Client: How does a binder grip a patch made largely of small hydrophobic side chains and loop backbone, with charged residues scattered around it? That is the problem posed by this site on a putative 4-hydroxy-4-methyl-2-oxoglutarate aldolase from Chloroflexota.

The target is: MSMEIRCLFPDLGPMVGYAATATIRAKSPGHGDQTALYQHVRDVAGPRVVVVQDLDEPPGLGSLWGEVNATIFGALGCAGCVTNGCVRDLKEARAMGFHFFAAGPGVSHAYVRVESAGEPVTVGGLRVSPGDLIHADQHGVLLIPIEVAAELASAAERVVAAEQRLLRWVRSPEFDADELIERRRIKH

The starting nanobody is: QVQLQESGGGTVQPGGSLKLSCSAAPEISRRIFYMGWFRQAPGQEREFVAGIWLSIGIAYYADSVKGRFTISRDNAMNAVYLQMNSVKAEDTAVYYCAAKVTAAGFTREEFYKYWGQGTQVTVSS

A model of the two together, with the target as the first chain:
């Protein structure tokens, strides 16, 4: 994820959820379809993260995210948003525990509207498809393959536990160097 | 009635192990996204220990317990477990199970809707 997108509420801890995707524009008037976004969010398994590509150049002329949308999408089971654009009402969103990952604060809606929902987006150099598992914290935003995340966590826990058991034995009065050599030979 | 039920507390020697359990009542189990453990020593503020996203199994730990404690889930039983290994005197506290109906803010106790009554863990030399 690009350094342009920052965690605005690092004290909330990490954000994890399945991606719901949308694009917005705000530079000039036009027709949008926010109902399509609500429907798409409902169709993504919870917990959810809303990933919004701001299509303006430069991005951030208007913001989709403020207190009203943080409240609505929070009620829809969303943990927060990730956008290359701007956000508003930081104190209100933080108070409800809704994460903002964004380029920074903004002050205006401008002509903000949802151009599309449920299509792949690119935000901060990261291509995100609907249903991708998002992990985000103060150090960045990344995608986690669901099968790899569960397998990796389990394997890492087993290795740490085995190492801790070995260290406890080596540090104990029951430690025997001949036994250590025998254990290592069997393990290969 | 009781919506989260802890069990497994007790006395353990330094360096020992203990396993805590927490089950969620059926009426809340479909509304919760995240379950976790907080602890409170006498005269201290309650602090986050560990938590887990129920649907995806990803866990997070306070720095003070990383590498020693492991949280796990059993979604069929609507339960989470805290395996406490290599315990230290400073782990002595009342341990509270807690559950969230919102998806973010999981290290902050103010965002948890449901709380257990607590179970005492005492690490004695």
């Amino acid at each position: 994820m690009s350094m342009e997108i920052r965690c605005l509420f690092p004290d909330l801890g990490p954000m994890v959820g399945y991606a719901a995707t949308a694009t917005i524009r705000a530079k000039s008037p036009g027709h949008g379809d926010q109902t399509a976004l609500y429907q798409h969010v409902r169709d993504v398994a919870g917990p959810r993260v809303v990933v919004v590509q701001d299509l303006d150049e430069p991005p951030g002329l208007g913001s989709l995210w403020g207190e009203v949308n943080a409240t609505i999408f929070g009620a829809l089971g969303c943990a927060g948003c990730v956008t290359n654009g701007c956000v508003r009402d930081l104190k209100e969103a933080r108070a409800m525990g809704f994460h903002f990952f964004a380029a920074g604060p903004g002050v205006s809606h401008a002509y903000v509207r949802v151009e599309s929902a449920g299509e792949p987006v690119t935000v901060g150099g990261l291509r995100v498809s609907p249903g991708d598992l998002i992990h985000a914290d103060q150090h960045g935003v990344l995608l986690i393959p669901i099968e790899v995340a569960a397998e990796l966590a389990s394997a890492a826990e087993r290795v740490v536990a085995a190492e801790q058991r070995l260290l406890r034995w080596v540090r104990s009065p029951e430690f025997d160097a001949d036994e250590l050599i025998e254990r290592r030979r069997i393990k290969h | 009635q009781v919506q989260l039920q802890e069990s497994g507390g007790g006395t353990v020697q330094p360096g020992g192990s203990l396993k805590l359990s927490c089950s969620a009542a059926p009426e809340i189990s479909r509304r919760i996204f995240y379950m976790g453990w907080f602890r409170q020593a006498p005269g201290q503020e309650r602090e986050f220990v560990a938590g887990i996203w129920l649907s995806i199994g990803i866990a997070y730990y306070a720095d003070s317990v990383k590498g020693r404690f492991t949280i796990s889930r059993d979604n069929a039983m609507n339960a989470v477990y805290l395996q406490m290994n290599s315990v230290k005197a400073e782990d002595t506290a009342v341990y509270y199970c807690a559950a969230k109906v919102t998806a973010a803010g999981f290290t902050r106790e103010e965002f948890y809707k449901y709380w257990g009554q607590g179970t005492q863990v005492t690490v004695s030399s």

Consultant: Such a surface offers shapes to fit against and polar groups to pair with. The structures and binding effects we discuss all come from computation, not from measurement. Numbering runs sequentially along each chain rather than by an antibody scheme. Every mutation is in the nanobody, and each mutant is compared with the baseline, the best design so far.

Client: In CDR1, F33 rests against the target's P47 and G77. What does F33Y do?

Consultant: It is predicted to be beneficial and becomes the baseline. Y33 keeps target P47 but leaves G77. The binder's I56 also reaches P47, while its Y60 loses a hydrogen bond to target H135. These shifts do not clearly explain the gain.

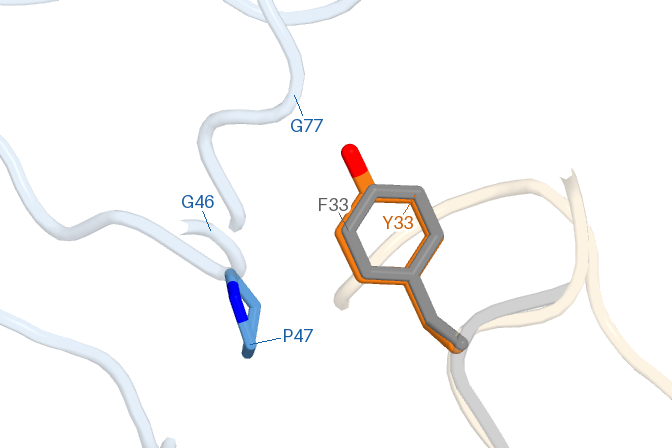
F33Y near target G46, P47 and G77, with the old binder overlaid on the new pose, the old side chain gray, the new one orange and target residues blue. Throughout, dashed lines are the polar contacts of just the one model drawn; the text goes by what most predictions agree on, which may be fewer bonds.

Client: R108 in CDR3 forms a salt bridge with target D11, touches L12 and sits near the like-charged R94. What about R108N?

Consultant: Predicted binding is unchanged, so the baseline stands. Asparagine keeps the contact with target L12. Losing an attraction and a repulsion together may roughly cancel out.

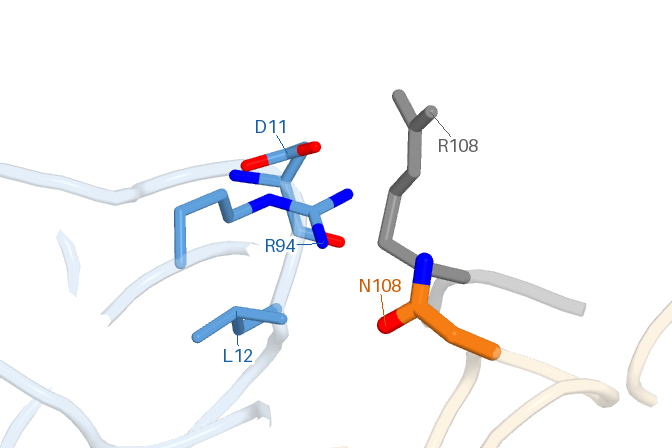
R108N beside target D11, L12 and R94.

Client: A103, also in CDR3, touches target A79. How does A103P fare?

Consultant: It is predicted to be neutral and is not kept. Proline spreads across target G77, C78 and A79, but the broader contact brings no evident advantage here.

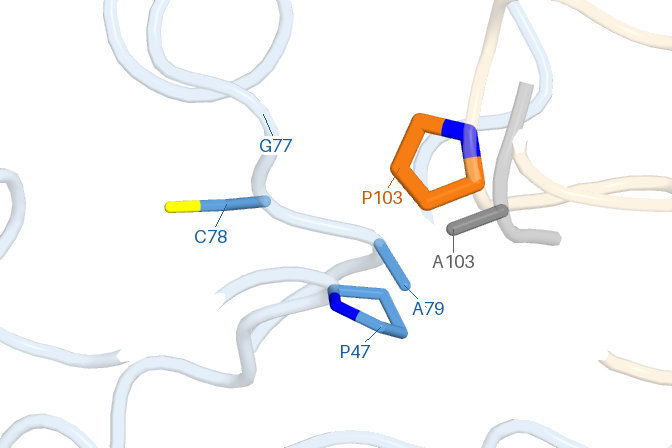
A103P with target P47, G77, C78 and A79.

Client: F106 in CDR3 lies against target P14 and makes a backbone hydrogen bond with L12. What happens with F106P?

Consultant: Predicted binding is greatly improved, and this is the new baseline. P106 keeps target P14, though that hydrogen bond goes, and the binder's framework S72 gains contact with target V160. Proline restricts the backbone, so it may hold CDR3 in a shape that suits this target loop.

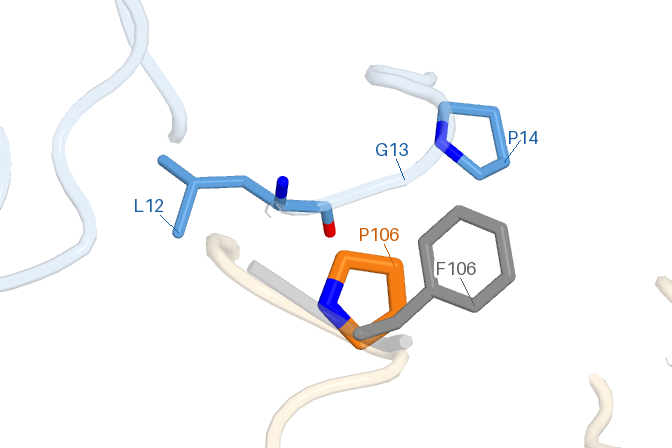
F106P beside target L12, G13 and P14.

Client: Y33 now contacts target G46 and P47, and G57 in CDR2 grazes target A153. What of Y33S+G57L?

Consultant: The pair is predicted to be harmless, without displacing the baseline. S33 has no consistent partner, while L57 settles against target A153. The binder's I56 trades target P47 and L133 for V16. The mutations might offset each other, but this mutant cannot separate them.

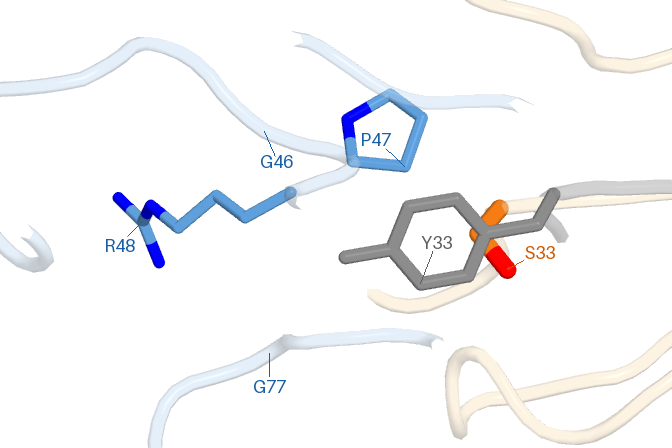
The Y33S mutation with target G46, P47, R48 and G77.

Client: P106 sits against target P14. What if we make P106E?

Consultant: That is predicted to be strongly deleterious. Glutamate touches target L12 instead, and the binder's neighboring T107 loses its hydrogen bonds to the backbone of target D11 and L12. This fits the idea that proline positions the loop, and a charge may also suit this nonpolar spot poorly.

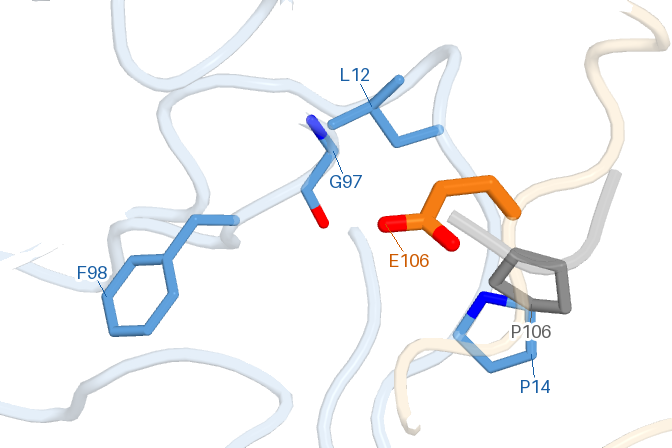
P106E among target L12, P14, G97 and F98.

Client: I56 in CDR2 contacts target Y18, P47 and L133, while F111 in CDR3 covers target L12, A95, M96 and G97. How does I56F+F111A do?

Consultant: Predicted binding is sharply reduced, and the complex cannot be modelled reliably, so there are no new contacts to interpret. Crowding at position 56 or lost hydrophobic cover at 111 could be responsible, but neither can be singled out.

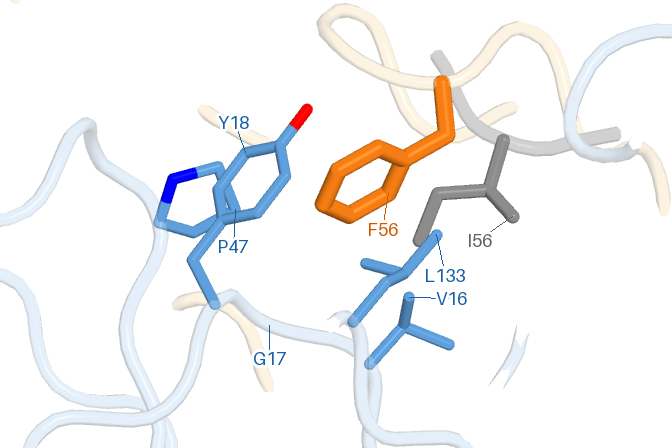
The I56F mutation with target V16, G17, Y18, P47 and L133.

Client: In this baseline, R108 touches target L12 and lies near R94, without the salt bridge. What does R108N do here?

Consultant: It is again predicted to be neutral, and arginine stays. N108 only brushes target D11, L12 and R94, and the binder's T107 loses its hydrogen bond to L12. Relief from charge repulsion may balance the looser contact.

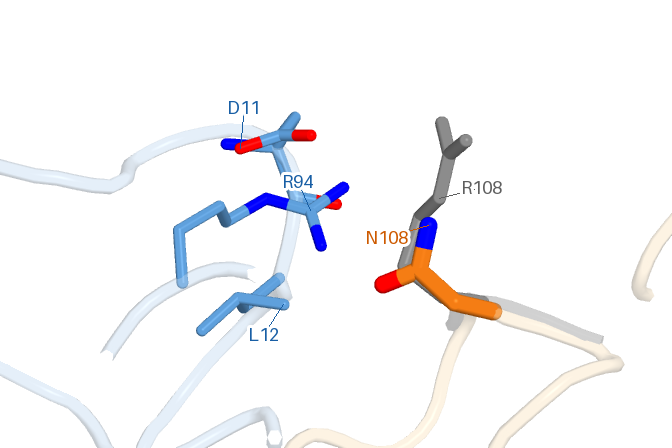
R108N near target D11, L12 and R94.

Client: And Y33R, replacing the ring that meets target G46 and P47?

Consultant: Predicted binding is essentially unchanged, so tyrosine remains. R33 finds no lasting contact, and the binder's I56 leaves target P47 and L133. As with the serine mutant, this suggests that the ring at position 33 is dispensable in this baseline.

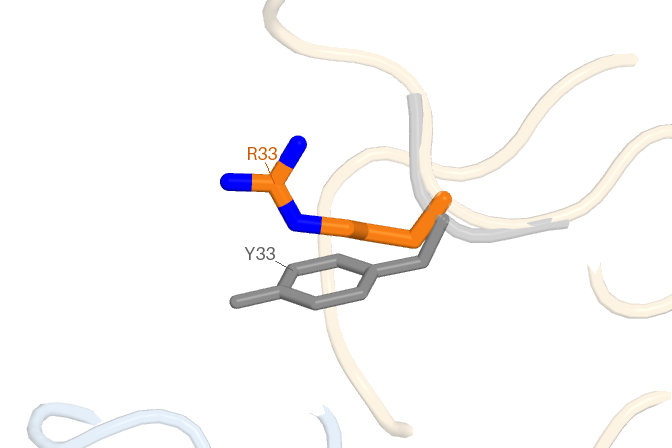
Y33R, with the old binder overlaid on the new pose and no target residue near enough to draw.

Client: T107 in CDR3 hydrogen-bonds to the backbone of target D11 and L12. What comes of T107G?

Consultant: The mutation is predicted to be very harmful. Glycine merely skims target D11, L12 and G13, without those bonds. Threonine's hydroxyl is well suited to pairing with exposed backbone, and removing the side chain probably also loosens the loop.

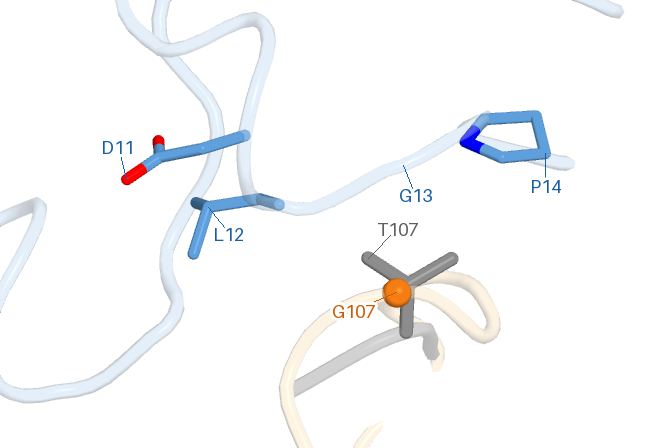
T107G beside target D11, L12, G13 and P14.

Client: W53 in CDR2 spans target P14 and V16, and Y33 still meets target G46 and P47. What about Y33L+W53Y?

Consultant: Together they are predicted to be highly deleterious. L33 makes no stable contact, and Y53 keeps target V16 but loses P14. The binder's I56 also shifts from target P47 and L133 to V16. Since position 33 tolerates other changes, tryptophan's loss is the likelier cause, though this pair does not isolate it.

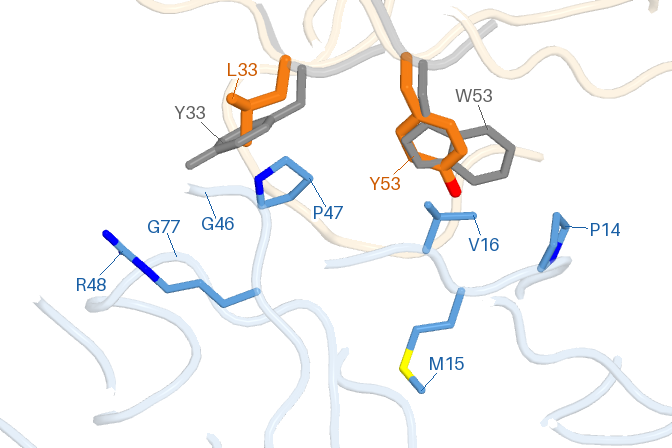
Y33L+W53Y with target P14, V16, G46, P47 and G77.

Client: How does I56P fare, given isoleucine's contacts with target Y18, P47 and L133?

Consultant: It is predicted to be harmless, but is not adopted. P56 keeps target L133 and reaches A149. The binder's S55 gains a hydrogen bond to target Y18, while its T107 loses the one to L12. A compact nonpolar residue seems workable here, with gains and losses nearby perhaps balancing.

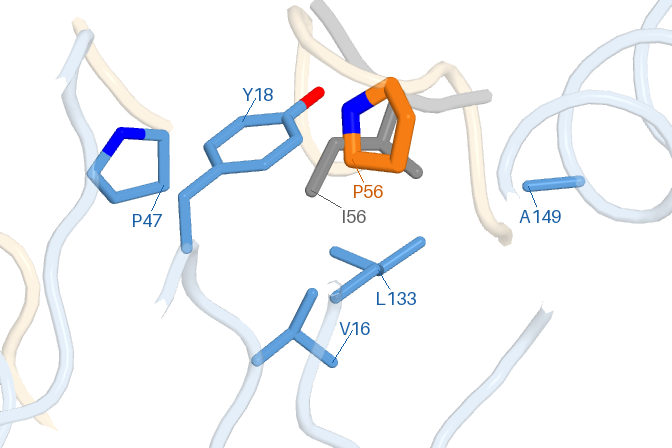
I56P among target V16, Y18, P47, L133 and A149.

Client: G57 only grazes target A153. What does G57L do by itself?

Consultant: Predicted binding is reduced. Leucine makes only glancing contact with target A150 and A153, and the binder's framework R73 loses a salt bridge with target E157. The bulk may nudge the binder off this helix, although the contacts leave unclear why it is tolerated alongside Y33S.

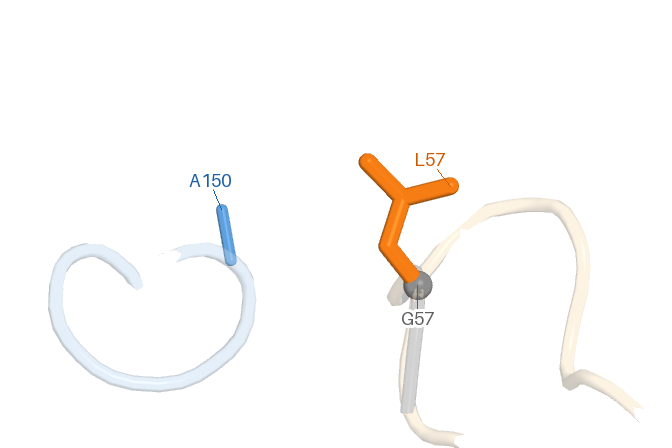
G57L near target A150, with the old binder overlaid on the new pose.

Client: What about W53F, at the tryptophan lying across target P14 and V16?

Consultant: A large loss of binding is predicted, making it strongly deleterious. F53 touches target V16 but no longer P14. The binder's Y60 gains contact with target V16 and a hydrogen bond to H135, while its T107 loses the bond to L12. The smaller ring apparently cannot cover the patch as the indole does.

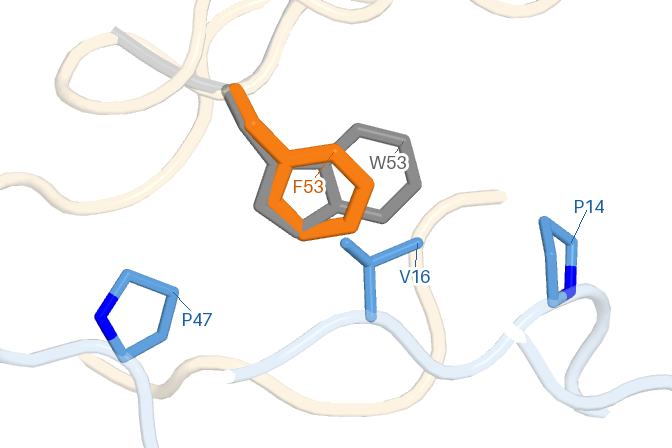
W53F with target P14, V16 and P47.

Client: R30 in CDR1 has no regular target contact, and A103 touches target A79. What happens with R30S+A103P?

Consultant: This pair is predicted to be helpful and becomes the baseline. S30 likewise stays clear of the target, while P103 lies along target G77, C78 and A79. That broader fit could contribute, but A103P alone is neutral in an earlier baseline and R30S is not examined alone, so neither gets the credit.

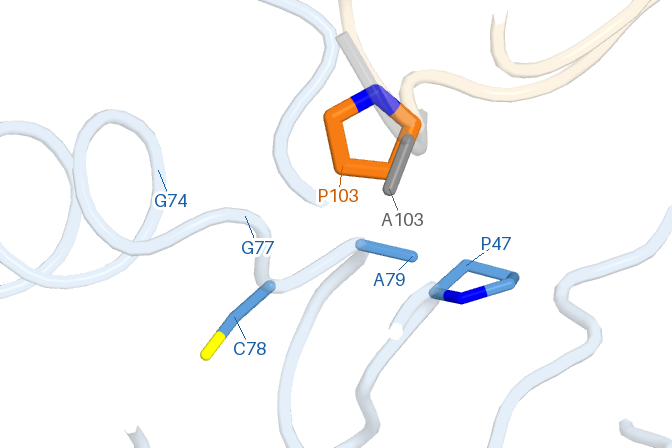
The A103P mutation with target P47, G74, G77, C78 and A79.

Client: R108 still touches target L12, close to the positive R94. How does R108T do?

Consultant: It is predicted to be deleterious. T108 hydrogen-bonds to the backbone of target D11 but gives up the L12 contact. Because asparagine is tolerated in earlier baselines, lost charge is an unlikely explanation. Threonine's branched shape may suit the loop less well.

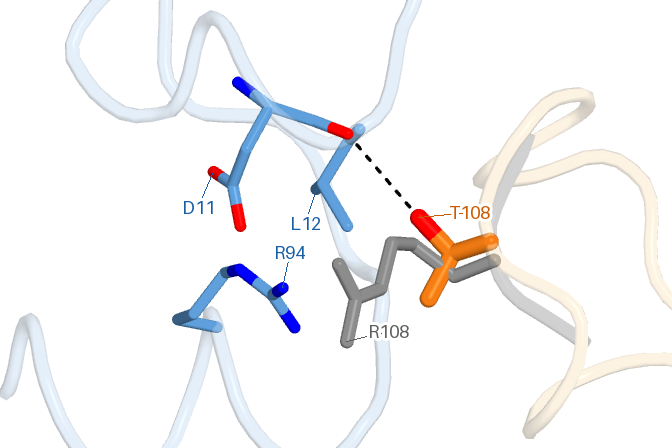
R108T beside target D11, L12 and R94.

Client: And T107R, where threonine bonds to the backbone of target D11 and L12?

Consultant: Predicted binding is greatly reduced. R107 loses those bonds and hardly reaches target L12. The binder's R108 gains a salt bridge with target D11, which does not make up the loss. Taken with glycine, this suggests a need for a short hydrogen-bonding side chain.

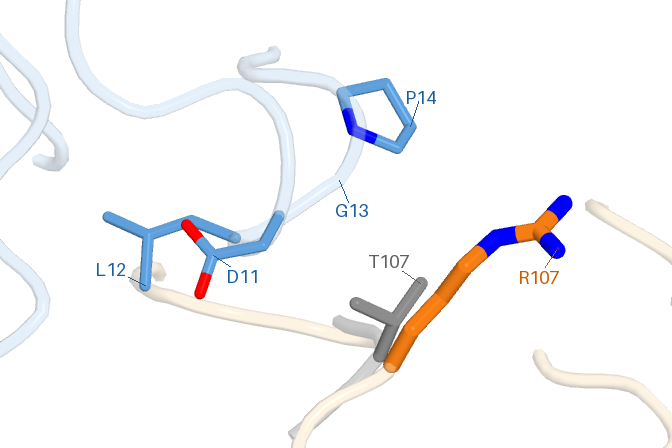
T107R near target D11, L12, G13 and P14.

Client: W53 still spans target P14 and V16. What does W53Y do alone?

Consultant: It is predicted to be severely harmful. Y53 retains only target V16, and the binder's Y60 again moves to target V16 and H135. In CDR3, P106 loses target G13 and T107 loses its bond to D11. Every replacement at position 53 gives up target P14, so tryptophan's breadth probably matters more than aromatic character alone.

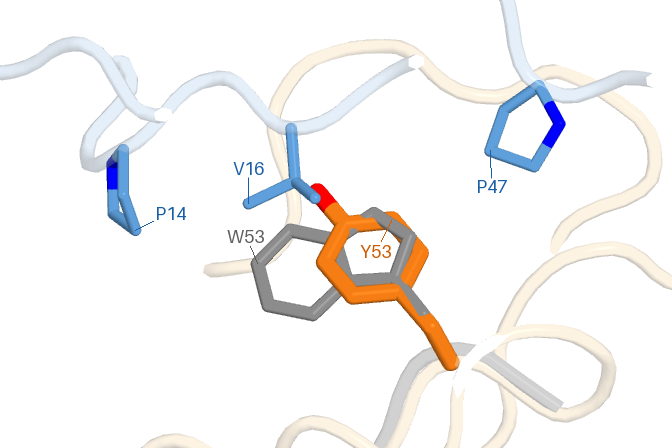
W53Y with target P14, V16 and P47.

Client: Which design is best overall?

Consultant: The one carrying R30S+F33Y+A103P+F106P. Its predicted binding is greatly improved over the start, and its interface is modelled with confidence.

Its sequence is: QVQLQESGGGTVQPGGSLKLSCSAAPEISSRIYYMGWFRQAPGQEREFVAGIWLSIGIAYYADSVKGRFTISRDNAMNAVYLQMNSVKAEDTAVYYCAAKVTPAGPTREEFYKYWGQGTQVTVSS

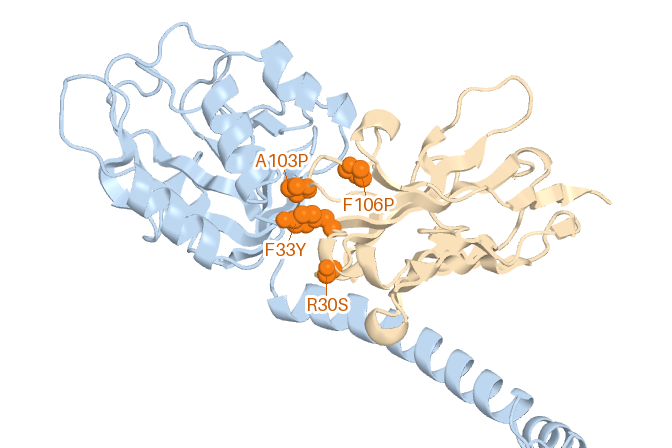
The whole final complex, with the target pale blue, the binder pale orange and side chains that differ from the start as orange spheres.

Client: So what does this target want from a binder?

Consultant: The predictions favor a close fit to the target stretch from D11 to V16. That means a broad tryptophan at binder position 53 over target P14 and V16, a rigid proline at 106 against target G13 and P14, and threonine at 107 bonding to the backbone of target D11 and L12.

Around that core, they accept isoleucine or proline at 56, near target L133, and are fairly permissive at 33. The best model also places P103 along target G77 to A79 and F111 over target A95 to G97, with framework K19 and R73 forming salt bridges to target E163 and E157. The individual contributions of these contacts remain uncertain.

The predictions disfavor smaller rings at 53, glutamate at 106, glycine or arginine at 107, threonine at 108, leucine alone at 57, and I56F+F111A. A new hydrogen bond or salt bridge nearby does not appear to compensate for disturbing the core fit.